Scientist: One aspartate on the target draws three side chains of the starting nanobody. The target is a DNA-binding protein from Alphaproteobacteria, possibly just one domain.

Target: MDIRDIFAQNIRRVRRQRGVSQEELASLANIDRTYVSALERSVYSASLDVVASIAKALDVEPHELLLKSRRN

Starting nanobody, numbered sequentially: QVQLQESGGGLVQPGGSLRLSCTASESISSLLSMGWYRQISGKERELVARIYRGGTYIDYSDSVKGRFTITRDNTKNTVYLQMNSLKRGDTAVYYCNARRIVSGSVEEIWGQGTQVTVSS

How do they meet?

Colleague: That aspartate is the target's D59, in a loop. The binder's R50 and R99 form salt bridges with it, and Y52 adds a hydrogen bond. In CDR2, Y52 and Y57 lie against the target's R18, while R53 pairs with its E24. In CDR3, I101 rests on the target's E24 and L28. All structures and binding effects here are model predictions, so experiments might disagree.

Scientist: How would Y52W+D59R+I101Y change the interaction?

Colleague: It is predicted to strengthen it greatly, so this variant becomes the template. The larger ring of W52 keeps the hydrogen bond to the target's D59 and spreads across R18, V20, L28 and L58, a largely nonpolar patch. The binder's own position 59, previously without steady contact, now bonds to the backbone of the target's D59, and Y101 hydrogen-bonds to the target's E23. The pose shifts, bringing the binder's L32 onto E24 and L28 and costing R99 its salt bridge. No single replacement can claim the gain.

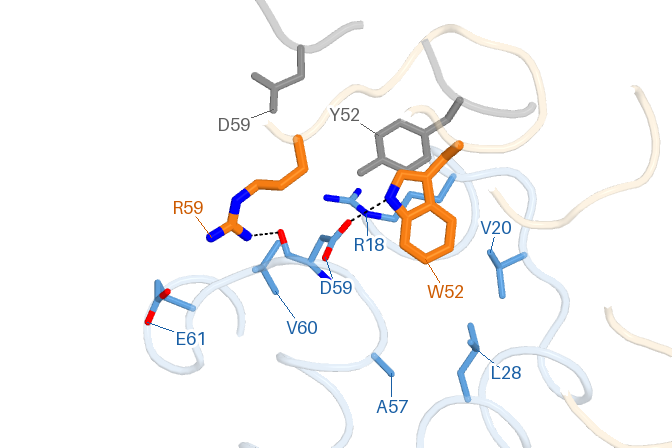
Y52W and D59R near the target's R18, V20, L28 and D59, with old side chains gray, new ones orange and target residues blue. Dashes in these pictures mark polar contacts in a single prediction; the description keeps to bonds found in a majority of the models.

Scientist: What's the verdict on Y57F+R99S+S105F?

Colleague: Unfavourable, with much weaker predicted binding and no reliable pose. F57 lacks the hydroxyl that probably makes Y57's hydrogen bond to the target's R18. The two CDR3 positions only graze the target in the template, so the cause is unclear.

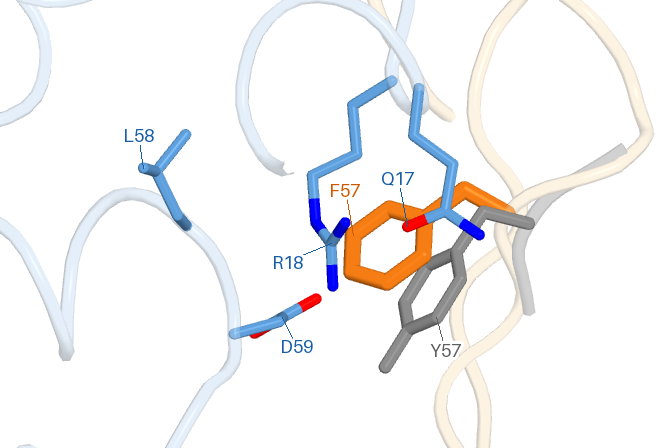
Y57F overlaid on the template's pose, near the target's Q17 and R18.

Scientist: What is the expected outcome of R50L+T56A+Y101V?

Colleague: Probably diminished binding. Leucine cannot replace R50's salt bridge to the target's D59, and V101 still touches E24 and S27 but loses E23. The binder's W52 and V106 also lose hydrogen bonds. Its R59 gains a salt bridge to D59, apparently too little compensation. Position 56 only brushes the target's Q17 either way.

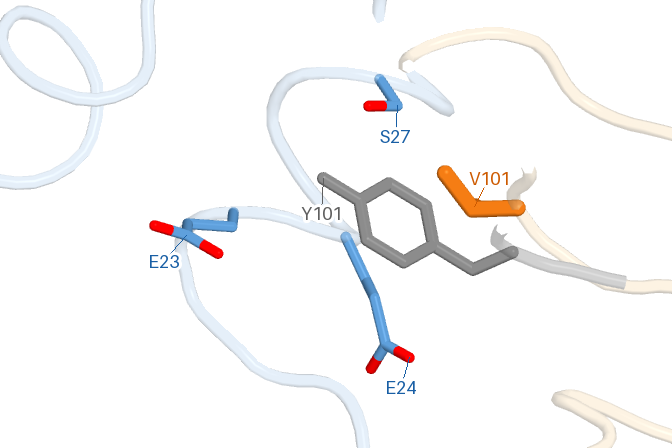
Y101V beside the target's E23, E24 and S27.

Scientist: Should I worry about Y57K+S105H, or welcome it?

Colleague: Worry: binding is predicted to worsen sharply, and no dependable pose emerges. Lysine puts a positive charge where tyrosine lay against the target's Q17 and R18, so repulsion from that arginine is plausible, though H105 may contribute.

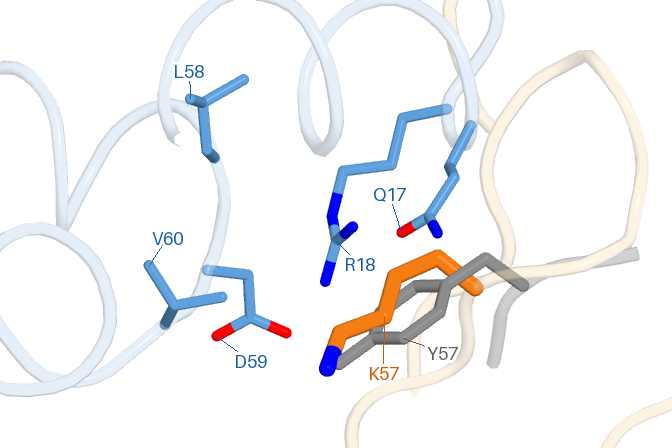
Y57K near the target's Q17, R18 and D59.

Scientist: Does G104T+S105A improve or worsen binding?

Colleague: It worsens predicted binding severely, leaving the placement uncertain. Both original residues merely skim the target's S27, so lost contacts explain little. Glycine permits backbone angles that threonine resists, which may matter to CDR3's shape.

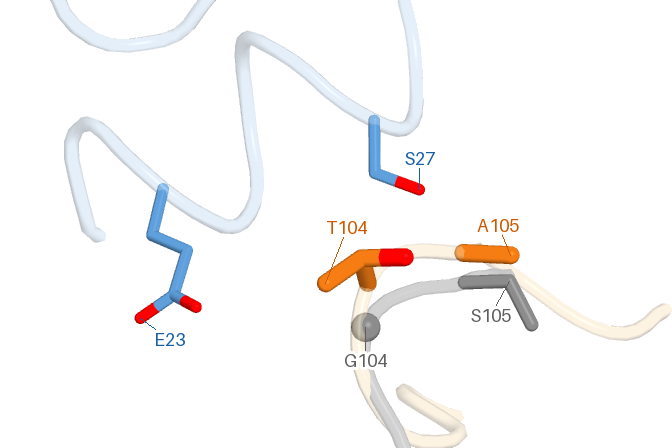
G104T and S105A overlaid on the template's pose, near the target's E23 and S27.

Scientist: Is L32F+R50T+R59Y a gain or a loss?

Colleague: A large predicted loss, without a trustworthy pose. It removes both binder arginines facing the target's D59, and phenylalanine may crowd the spot where L32 in CDR1 fits against the target's E24 and L28.

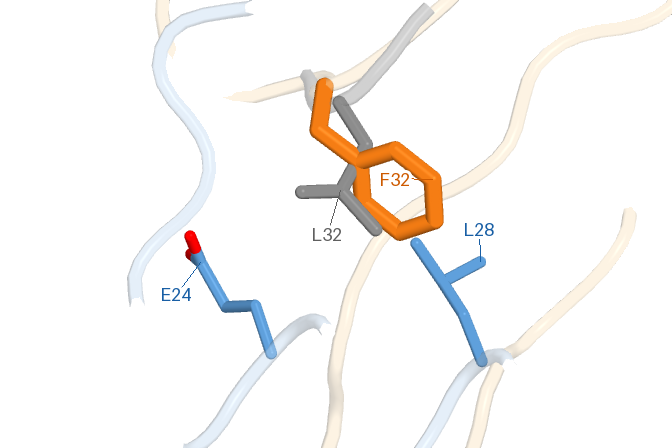
L32F overlaid on the template's pose, beside the target's E24 and L28.

Scientist: How would G54A+Y57V affect the interaction?

Colleague: It is expected to strengthen it, and this becomes the template. G54 had no steady contact, whereas A54 nestles against the target's R18 and makes a backbone-to-backbone hydrogen bond with it. V57 gives up tyrosine's hydrogen bond but still leans on Q17 and R18, so that bond is dispensable here. Together the two small side chains may let CDR2 settle more closely on the helix end.

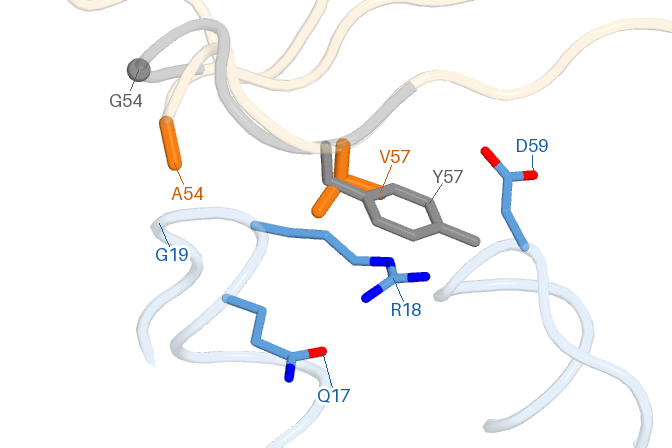
Y57V and G54A beside the target's Q17, R18 and G19.

Scientist: And the verdict on R53T+R59K?

Colleague: Strongly unfavourable in the prediction, with no settled pose. R53 bridges to the target's E24 and hydrogen-bonds to the backbone of G19; threonine is uncharged and probably too short for either job. K59 keeps its charge beside the target's D59, making R53T the likelier cause, though that isn't isolated.

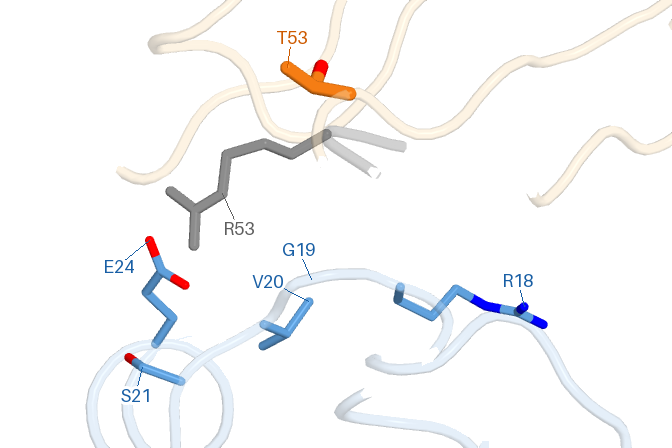
R53T near the target's G19, S21 and E24.

Scientist: What should I expect from R59M+Y101K?

Colleague: Probably much diminished binding, and in a different pose. M59 lands on the target's E24 and L28, whereas the arginine sat against D59. K101 leaves the tyrosine's place on E23, E24 and S27 and only grazes R16. A positive charge alone evidently doesn't hold this variant on that acidic patch.

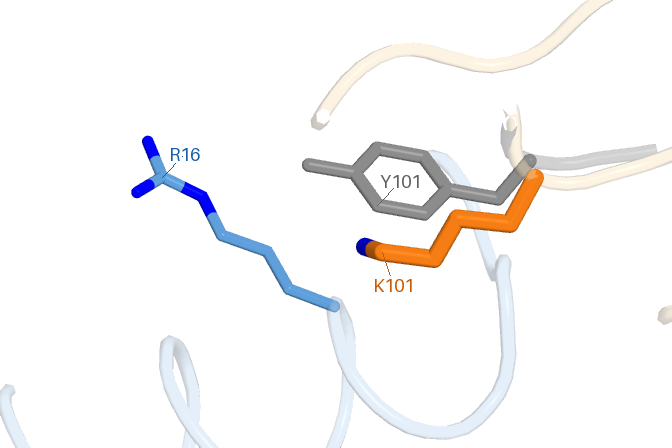
Y101K near the target's R16, with the old binder overlaid on the new pose.

Scientist: Is Y101M+G104Y+V106L cause for concern or for hope?

Colleague: Concern: predicted binding falls steeply, and no convincing complex forms. Methionine lacks the flat ring that covered the target's E23, E24 and S27, and tyrosine adds bulk at the glycine. V106 lies on the target's S27 and L28, with a backbone hydrogen bond to S27 that a longer leucine might displace.

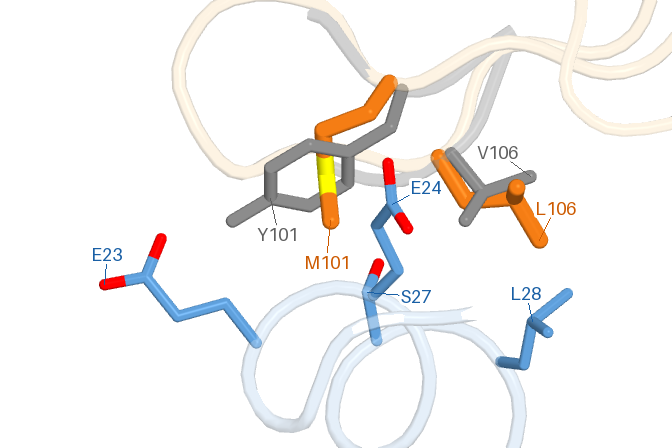
Y101M and V106L overlaid on the template's pose, near the target's E23, E24, S27 and L28.

Scientist: Can you tell me whether L32Q+G104P helps or hurts?

Colleague: It hurts predicted binding badly, with the pose unresolved. Glutamine places a polar amide against the target's nonpolar L28, where leucine was a natural match, and proline restricts the CDR3 backbone. Either could be responsible.

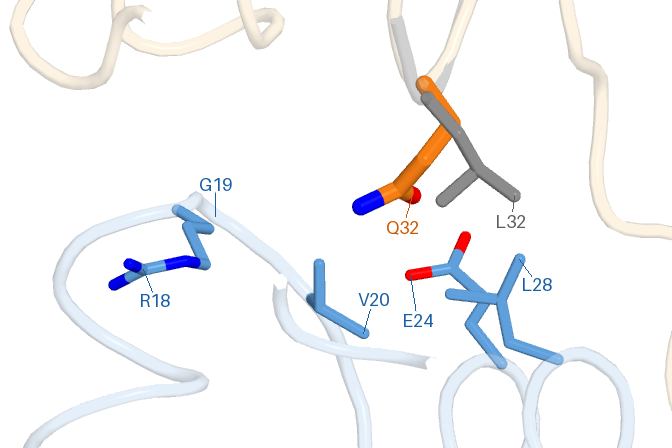
L32Q overlaid on the template's pose, near the target's V20, E24 and L28.

Scientist: Would you call L31F+S105R a gain or a loss?

Colleague: A predicted gain, so both replacements join the template. The contacts don't explain it: the binder's position 31 has no steady partner before or after, and R105 brushes the target's S27 just as serine did.

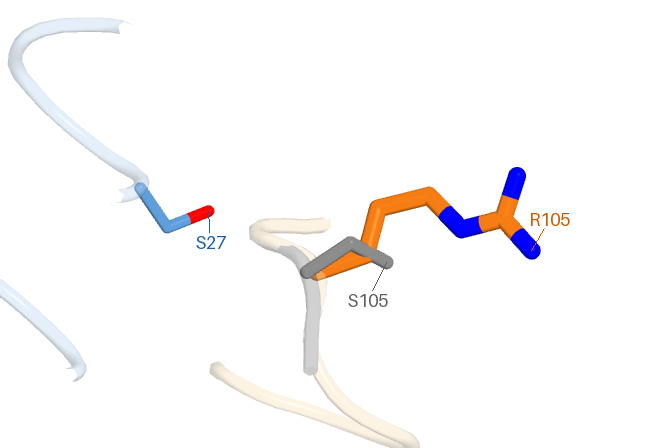
S105R beside the target's S27.

Scientist: How would S29N+E108D change things?

Colleague: It is predicted to weaken binding. Neither binder position, in CDR1 and CDR3 respectively, steadily touches the target in either form. An effect on loop shape is only a guess.

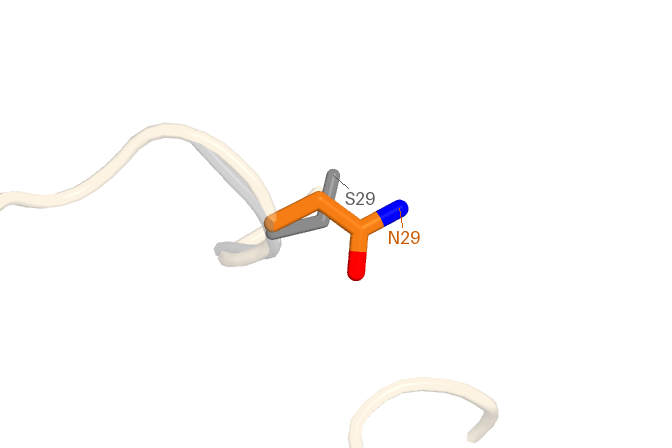
S29N, with no target residue close enough to be drawn.

Scientist: What's your verdict on S33A+R50K?

Colleague: Unfavourable, with weaker computed binding. K50 retains both the salt bridge and the packing with the target's D59, and the binder's position 33 makes no steady contact either way. Arginine's broader charged group may fit better, or S33 may support CDR1, but the contacts cannot decide.

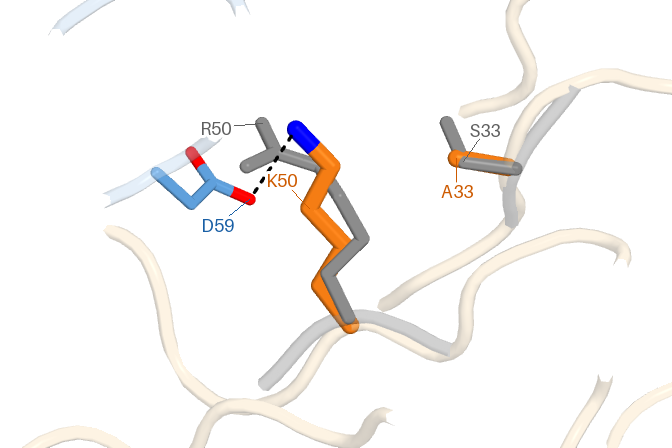
R50K and S33A, with the target's D59.

Scientist: What outcome is expected for A54V+G104A+R105E?

Colleague: Probably far weaker binding, with no credible pose. Branched valine may be too wide where A54 meets the target's R18, endangering their backbone bond. CDR3 also loses its glycine and has a charge reversed near the target's S27, on a helix already carrying the acidic E23 and E24.

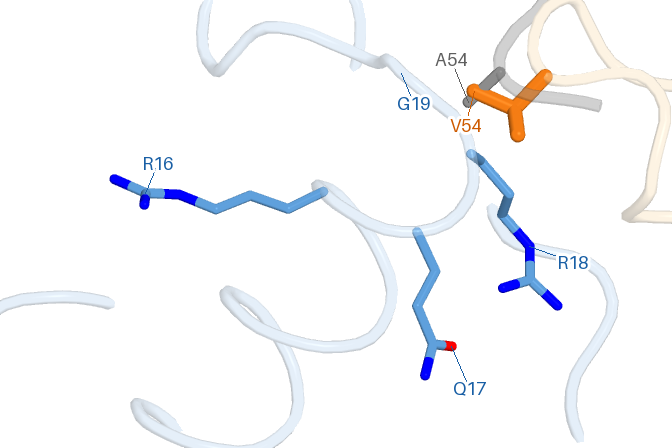
A54V near the target's R16, Q17, R18 and G19.

Scientist: Should W52L+T56R+V106T worry or reassure me?

Colleague: It should worry you: predicted binding drops heavily, and the placement is unreliable. Leucine can neither span tryptophan's patch nor donate its hydrogen bond to the target's D59. R56 replaces a threonine now bonded to the backbone of the target's Q17, and T106 brings a hydroxyl toward its nonpolar L28.

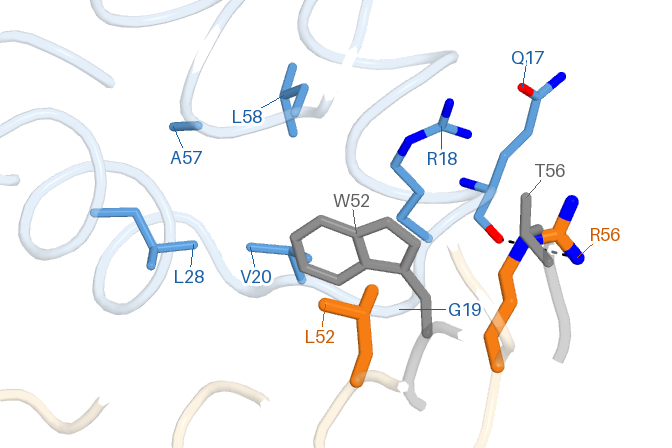
W52L and T56R near the target's Q17, R18, V20, L28 and L58.

Scientist: Which design comes out best overall?

Colleague: The template carrying L31F+Y52W+G54A+Y57V+D59R+I101Y+S105R. Its predicted binding is far better than the start's, with a confidently modelled interface.

Final sequence: QVQLQESGGGLVQPGGSLRLSCTASESISSFLSMGWYRQISGKERELVARIWRAGTVIRYSDSVKGRFTITRDNTKNTVYLQMNSLKRGDTAVYYCNARRYVSGRVEEIWGQGTQVTVSS

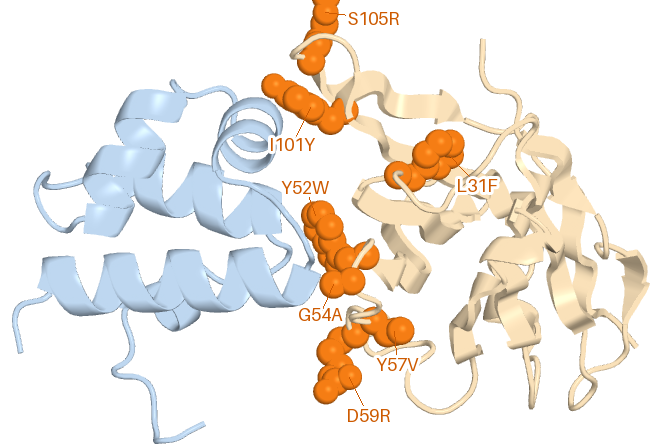
The final complex, with the target pale blue, the binder pale orange and side chains that differ from the start as orange spheres.

Scientist: So what does this target want from a binder?

Colleague: The predictions favor tryptophan at binder position 52, covering the target's R18, V20, L28 and L58 while bonding to D59. They favor arginines at 50 and 53 to pair with the target's D59 and E24, and tyrosine at 101 across its E23, E24 and S27. The binder's L32 and V106 give the target's L28 nonpolar neighbours, while the small A54 and T56 hydrogen-bond to the backbone of its R18 and Q17.

They lean against shrinking the aromatics at 52 and 101, replacing those arginines, making 32 or 106 polar or bulkier, enlarging A54, and placing positive charge at 56 or 57. Every variant that replaces G104 also fares far worse. Since the replacements always come in groups, these preferences remain inferences.